# Mutating a minibinder against a SEC7 domain

The target is the SEC7 domain of bovine PH and SEC7 domain-containing protein 1.

Target sequence: GAAPLGSEPPLNQLVSDSDSELDSTERLALGSTDTLSNGQKADLEAAQRLAKRLYRLDGFRKADVARHLGKNNDFSKLVAGEYLKFFVFTGMTLDQALRVFLKELALMGETQERERVLAHFSQRYFQCNPGALSSEDGAHTLTCALMLLNTDLHGHNIAETHDLRRLHRYLEGLNEGGDFPRELLKALYSSIKNE

Starting binder: SKTKRKITIAKLYYRFLKDIKSEDGSKVFEEAFDMAKGVFLVISEGSPDYKDIEKEFKEVEKKAKGLPFKKRRELKLKLLEKLLKKLEKKLKKE

The predicted pose of the binder on its target:
Amino acid sequence: GAAPLGSEPPLNQLVSDSDSELDSTERLALGSTDTLSNGQKADLEAAQRLAKRLYRLDGFRKADVARHLGKNNDFSKLVAGEYLKFFVFTGMTLDQALRVFLKELALMGETQERERVLAHFSQRYFQCNPGALSSEDGAHTLTCALMLLNTDLHGHNIAETHDLRRLHRYLEGLNEGGDFPRELLKALYSSIKNE
Amino acid sequence: SKTKRKITIAKLYYRFLKDIKSEDGSKVFEEAFDMAKGVFLVISEGSPDYKDIEKEFKEVEKKAKGLPFKKRRELKLKLLEKLLKKLEKKLKKE
């Protein structure tokens, strides 16, 4: 099946941007503090509370979670960081971690928001597995490559085979100016192809 | 830096899209183009160019509507190539 990464809900169940009212309320609650120390603590505590509610789906639908993580503001970054702490990716390969993560939320929202969510995931993955990849940037690039690979391999009606050489070609020079390890790409390719 | 990381990812999407040449891949192309749009807009946030870039995406999508895949592909890749060259030029000035 095409859904091992859990990336796509039915289109007729998409939620409009008007549901962002909850984000505005949480942001306003934080804007009243007048010191950097007090303001930072209040922001973090509010983000922790929202992240816990999002993880538990307490007052939120699964399709709505990603939008709270992917906004372009400091509070959303705090929420995303706290939300991802509920996931322990230690010892997982990148494809395994991505599947676990996308099982808990639908990757929904505007394209910019979805990109930011994948960036947050990649940061957490690297934190859990600092020896698995050379950098957080590399983790993010590979995460995007896996999303593209999944779309490519599972989006065709004809059994045209995407091969490993194409994956190498797309990623050439994109790991801090060099290439990703060949055995890593082979393992990731095989994992996505066989699911 | 986030700008350098986003240019790297923009290159990834462009290379992937350029490799899809037939109608059989048109659905995959359009999904990946949408992802690429998100990356270019994120890179441009906070830049004076943001509104112009957003407008260019809206214009290319409108112009491509109803055209055969070959024409849609040509228009969209031309835009991405143009935007990528502009970003690389900006990065060199840093």

Every structure and outcome here is a computed prediction, not a laboratory measurement.

## 1. Lys6Asn + Arg15Tyr + Asp19Val

What does Lys6Asn + Arg15Tyr + Asp19Val, in binder helix 1, mean for target engagement?

Prediction: Probably weaker engagement than the starting design, which is kept. Binder Arg15 hydrogen-bonds to the backbone of target Tyr170 and Glu172, and binder Asp19 forms salt bridges with target Arg166 and Arg169. The replacements stay in contact but lose these bonds, a plausible cause. Position 6 has no steady contact either way.

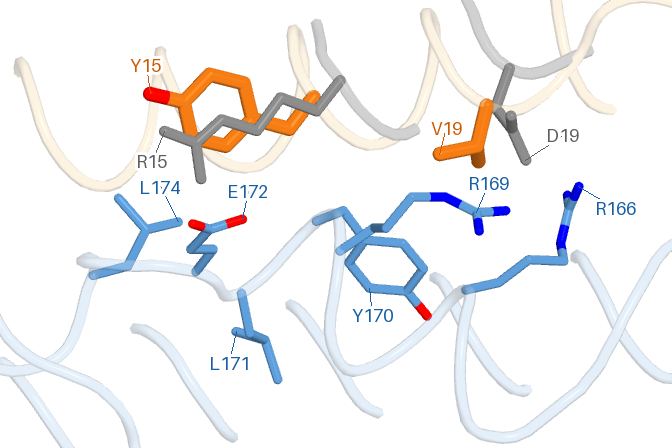
Arg15Tyr and Asp19Val near target Arg166, Arg169 and Tyr170, with old side chains gray, new ones orange and target residues blue. Only one of the repeated predictions is pictured each time, with dashes for its possible hydrogen bonds; some don't hold up in repeat predictions, and the text doesn't count them.

## 2. Thr8Ile + Arg15Trp + Gly38Tyr

For Thr8Ile + Arg15Trp + Gly38Tyr, which way does binding move, if at all?

Prediction: No clear movement. Tryptophan gives up arginine's backbone bonds, while isoleucine adds contact with target Thr141 and tyrosine, in helix 2, rests against target Thr111 and Gln112. Gains and losses may cancel.

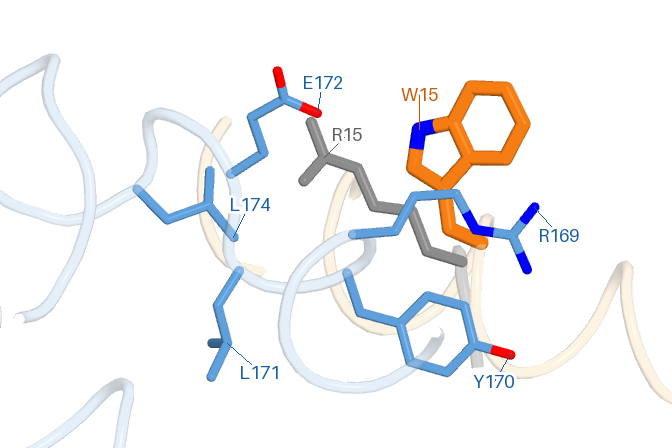
Arg15Trp near target Tyr170 and Glu172.

## 3. Ser26Glu + Val28Ala

How does Ser26Glu + Val28Ala, in helix 2, affect the interaction?

Prediction: It is essentially unaltered. Valine lies against target Thr151, Asp152 and His156, whereas alanine only grazes Thr151, suggesting that these contacts are dispensable. Position 26 stays off the interface.

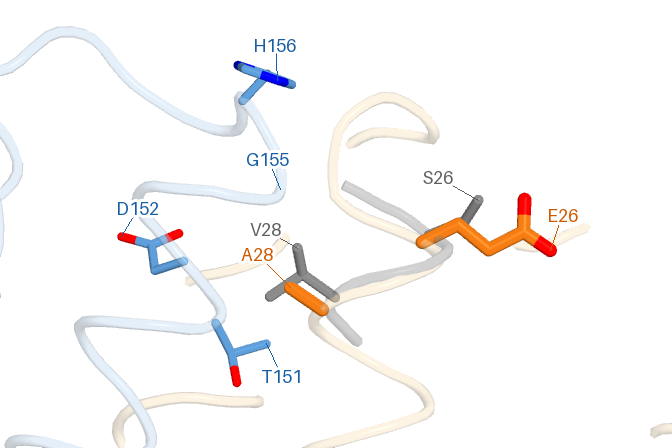
Val28Ala and Ser26Glu with target Thr151, Asp152 and His156.

## 4. Arg15Phe + Asp34Asn

What is the consequence of Arg15Phe + Asp34Asn for engagement?

Prediction: Probably no change. Phenylalanine keeps contact with target Tyr170 without the backbone bonds, and asparagine loses aspartate's salt bridge to target Arg114. Neither polar link appears essential.

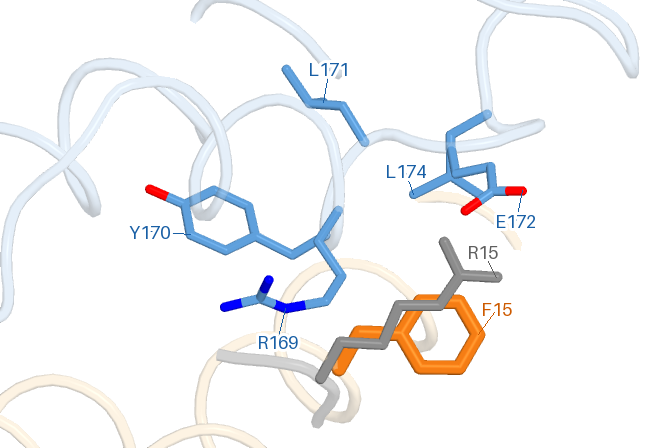
Arg15Phe near target Tyr170 and Glu172.

## 5. Leu12Phe + Asp34Ser

Does Leu12Phe + Asp34Ser shift binding in either direction?

Prediction: No appreciable shift. Binder Leu12 sits in a hydrophobic patch of target Cys144, Ala145, Leu148, Tyr170 and Leu171. Phenylalanine retains part of it, and serine hydrogen-bonds to target Arg114, which may suffice.

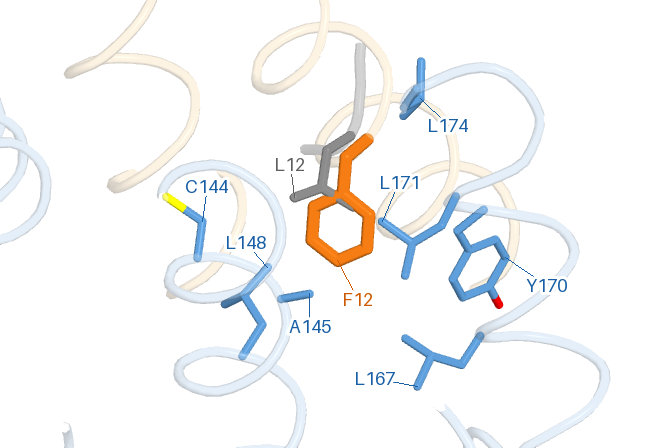
Leu12Phe among target Ala145, Tyr170 and Leu171.

## 6. Lys6Arg + Asp24Ser + Gly38Thr

How does the interaction respond to Lys6Arg + Asp24Ser + Gly38Thr?

Prediction: It is enhanced, and this mutant replaces the starting binder as the best design so far. Glycine offers a backbone bond to target Thr111, whereas threonine fits against Thr111, Gln112 and Glu115. Arginine newly reaches target His140 and pairs with Glu115, while the loop serine brushes target Ala159. Better filling or charge pairing could be responsible.

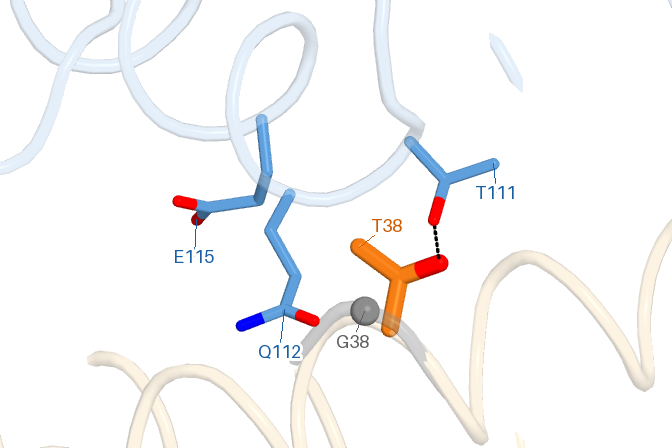
Gly38Thr beside target Thr111, Gln112 and Glu115.

## 7. Ile9Asn + Leu12Trp

What follows for engagement from Ile9Asn + Leu12Trp?

Prediction: Probably much weaker engagement. In helix 1, asparagine trades isoleucine's packing against target His140, Thr141 and Cys144 for a hydrogen bond to Thr141. Tryptophan stays in the hydrophobic patch but exchanges target Tyr170 for Leu174. Lost nonpolar contact, excess bulk or both may be to blame.

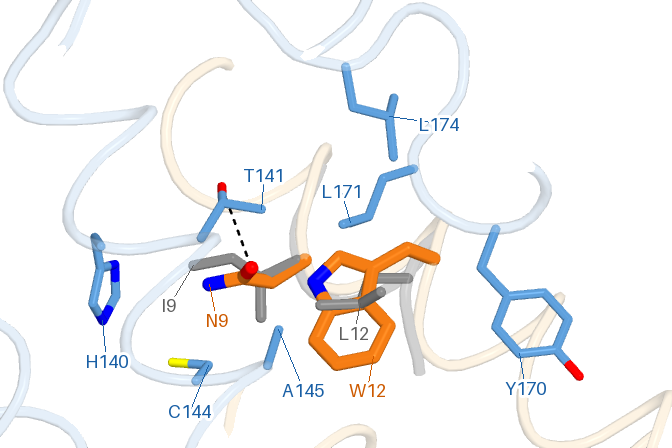
Leu12Trp and Ile9Asn near target Thr141, Cys144 and Tyr170.

## 8. Arg6Lys + Ser24Asp

Which direction, if any, does binding take with Arg6Lys + Ser24Asp?

Prediction: Upward, and both reversions are carried forward. Lysine loses the salt bridge to target Glu115, and position 24 skims target Asn157 instead of Ala159, which hardly explains a gain. Only Gly38Thr now separates the design from the start, so threonine appears helpful in this background.

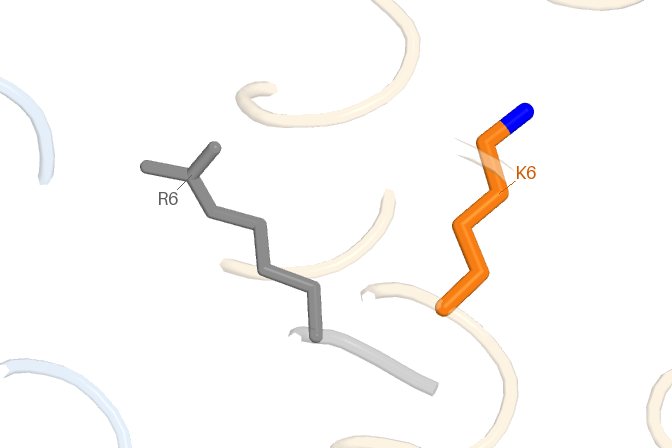
Arg6Lys, with the old binder laid onto the new pose and no target residue close enough to draw.

## 9. Tyr13Phe + Glu30Asp

What does Tyr13Phe + Glu30Asp do to the interaction?

Prediction: It stays about the same. Either ring on helix 1 meets target Leu148, so the hydroxyl seems unnecessary. Position 30 makes no lasting contact with either acid.

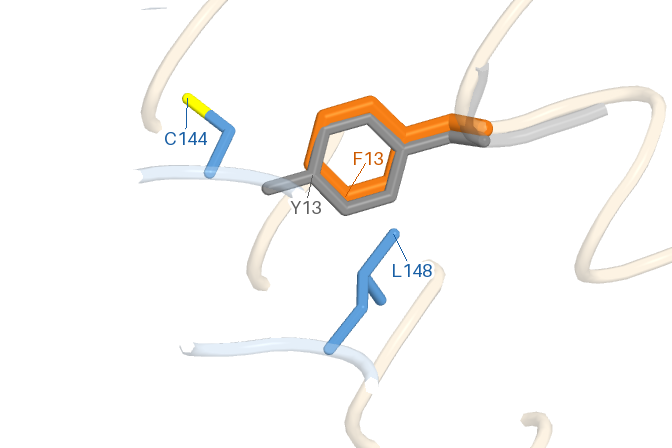
Tyr13Phe beside target Cys144 and Leu148.

## 10. Lys21Asp + Gly25Ala + Met35Phe

How does engagement fare with Lys21Asp + Gly25Ala + Met35Phe?

Prediction: It is probably far weaker. Methionine in helix 2 nestles against target Met147 and Leu148, while phenylalanine meets Thr151 instead, perhaps because a rigid ring fits less well. The loop positions have only marginal contacts, but their mutations could also disturb the binder's shape.

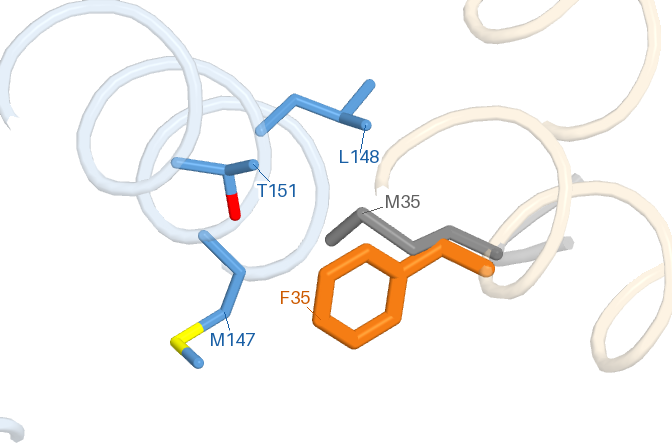
Met35Phe near target Met147, Leu148 and Thr151.

## 11. Thr38Gly + Glu61Leu

Does binding rise, fall or hold with Thr38Gly + Glu61Leu?

Prediction: It falls. Glycine scarcely reaches target Thr111, Gln112 and Glu115, which threonine covers. That loss may matter, although position 61, off the interface in helix 3, changes too.

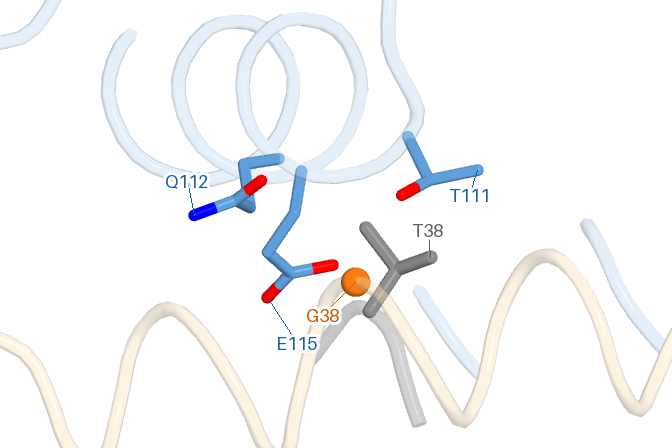
Thr38Gly beside target Thr111, Gln112 and Glu115.

## 12. Tyr13Phe + Glu74Lys

How does Tyr13Phe + Glu74Lys affect the interaction?

Prediction: It is effectively unaltered. Phenylalanine keeps target Leu148 and adds Cys144, again suggesting that the ring is enough. Position 74 in helix 4 has no steady target partner.

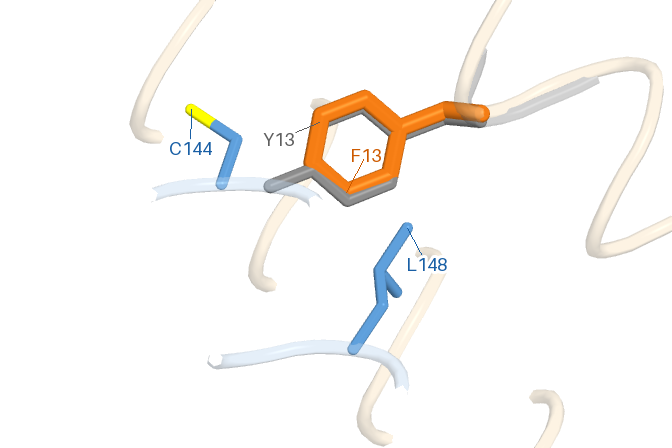
Tyr13Phe with target Cys144 and Leu148.

## 13. Arg5Tyr + Lys27Gln

What does Arg5Tyr + Lys27Gln mean for engagement?

Prediction: Probably much weaker engagement. Binder Arg5 in helix 1 forms a salt bridge with target Asp137 and hydrogen bonds with His140 and Thr141. Tyrosine touches this site without those bonds, a likelier cause than glutamine's faint new contact with target His156.

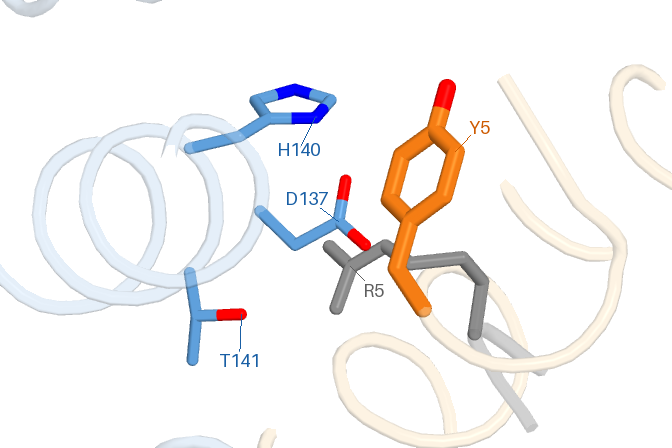
Arg5Tyr near target Asp137, His140 and Thr141.

## 14. Arg15Trp + Asp24Leu

For Arg15Trp + Asp24Leu, which way does binding move, if at all?

Prediction: Downward. Tryptophan loses the backbone bonds to target Tyr170 and Glu172, and leucine only skirts the target loop around Asn157. Since mutant 2 tolerates tryptophan, the cost may involve leucine or the lost salt bridge between binder Asp19 and target Arg169.

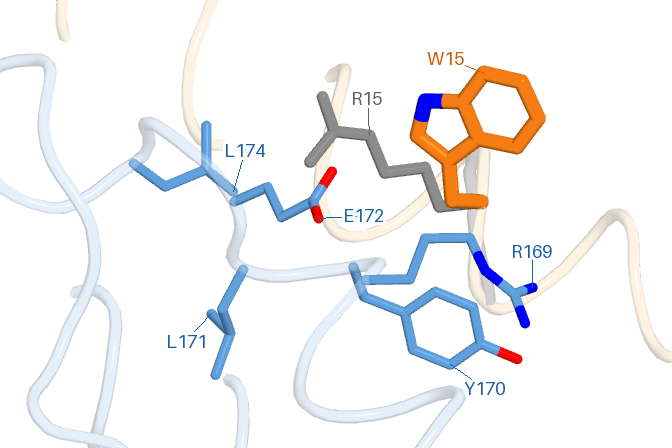
Arg15Trp near target Arg169, Tyr170 and Glu172.

## 15. Arg5His + Glu45Asn

How does the interaction respond to Arg5His + Glu45Asn?

Prediction: It is diminished. Histidine keeps a hydrogen bond to target His140 but not the salt bridge to Asp137. In the loop after helix 2, asparagine loses glutamate's bonds to target Gln112 and Arg116. Either missing charge could matter.

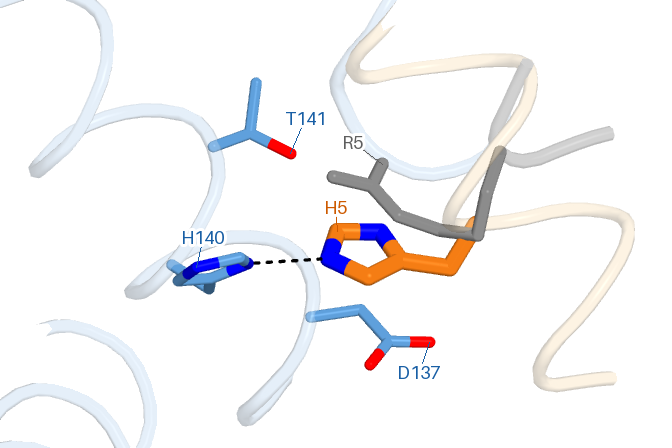
Arg5His near target Asp137, His140 and Thr141.

## 16. Tyr13Phe + Thr38Gly + Lys58Glu

What is the consequence of Tyr13Phe + Thr38Gly + Lys58Glu for engagement?

Prediction: Probably weaker engagement. Phenylalanine still meets target Leu148, position 58 remains off the interface, and glycine swaps threonine's packing for a backbone bond to target Thr111. As in mutant 11, binder Arg5 loses its hydrogen bonds to target His140 and Thr141, which may contribute.

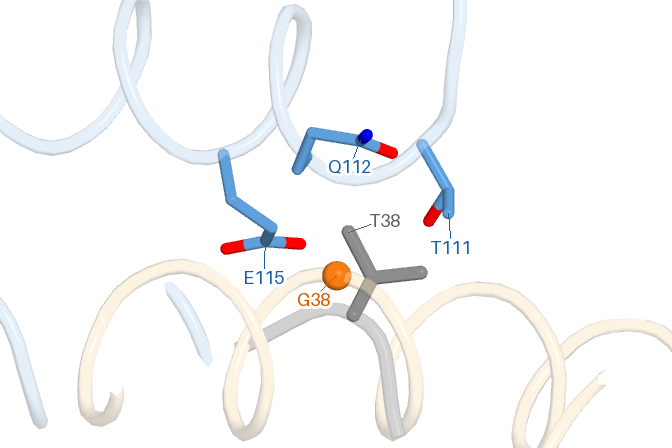
Thr38Gly with target Thr111, Gln112 and Glu115.

## 17. Phe16Ile + Val28Arg + Glu45Ser

Which direction, if any, does binding take with Phe16Ile + Val28Arg + Glu45Ser?

Prediction: Sharply downward, and the pose shifts. Isoleucine keeps target Leu148 and Tyr170 but loses Asp152, which the new arginine pairs with. Serine leaves target Gln112 and Arg116 for target Val15 and Ser16. With so much rearranged, no single mutation can be blamed.

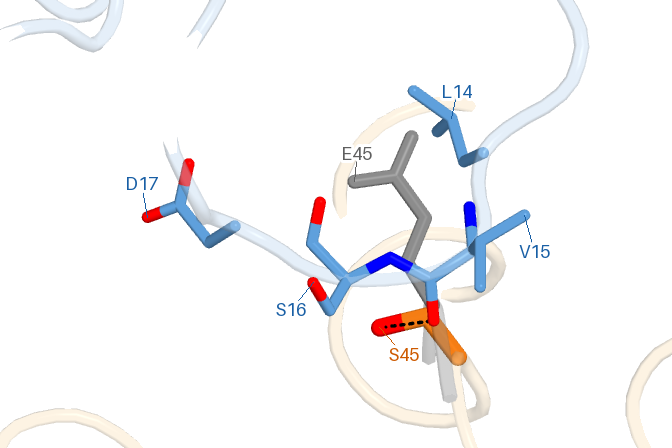
Glu45Ser near target Val15 and Ser16, with the old binder laid onto the new pose.

## 18. Thr38Gly + Leu87Glu

What does Thr38Gly + Leu87Glu do to the interaction?

Prediction: It is slightly enhanced, and both mutations are kept. Glycine retains only glancing contact with target Thr111, Gln112 and Glu115, and position 87 in helix 4 has no steady contact before or after. Binder Glu45 gains contact with target Asn72, but the contacts offer no clear explanation.

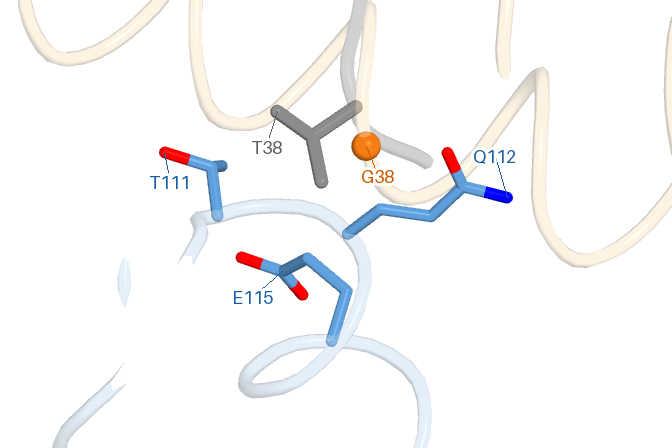
Thr38Gly near target Thr111, Gln112 and Glu115.

## What this target wants from a binder

The best design overall is mutant 18: SKTKRKITIAKLYYRFLKDIKSEDGSKVFEEAFDMAKGVFLVISEGSPDYKDIEKEFKEVEKKAKGLPFKKRRELKLKLLEKLLKKEEKKLKKE

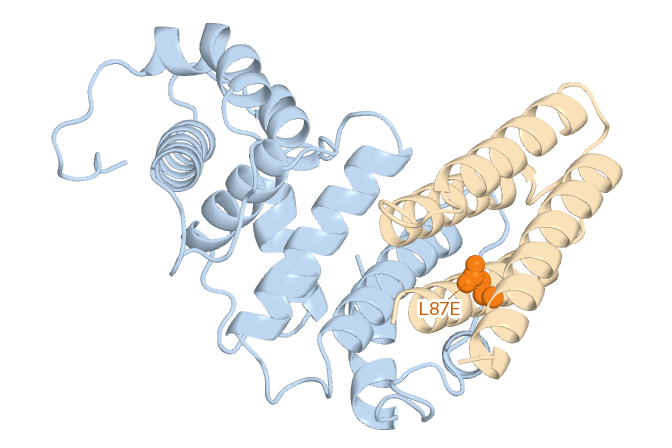
The final complex, with the target pale blue, the binder pale orange and the side chain that differs from the start as orange spheres.

This design is predicted to be far better than the start, yet differs only by Leu87Glu. That residue lies off the interface, so any benefit is presumably indirect.

The predictions favor a hydrophobic center flanked by charged anchors. Binder Leu12, Tyr13, Phe16 and Met35 cover the surface around target Leu148, while binder Val39, Leu41 and Val42 meet the region around target Gln112 and Glu115. For anchors, they favor arginine at binder position 5 facing target Asp137, aspartate at 19 facing target Arg169, and glutamate at 45 facing target Arg116.

Phenylalanine appears acceptable at binder positions 12, 13 and 15, as do alanine at 28 and neutral polar residues at 34. Threonine at 38 helps the starting sequence but is not required alongside Glu87.

The predictions argue against removing the anchors' charges. They also disfavor mutants carrying Ile9Asn with Leu12Trp, Met35Phe with loop changes, or Phe16Ile with Val28Arg and Glu45Ser, although these warnings apply to the combinations and leave each mutation's share uncertain.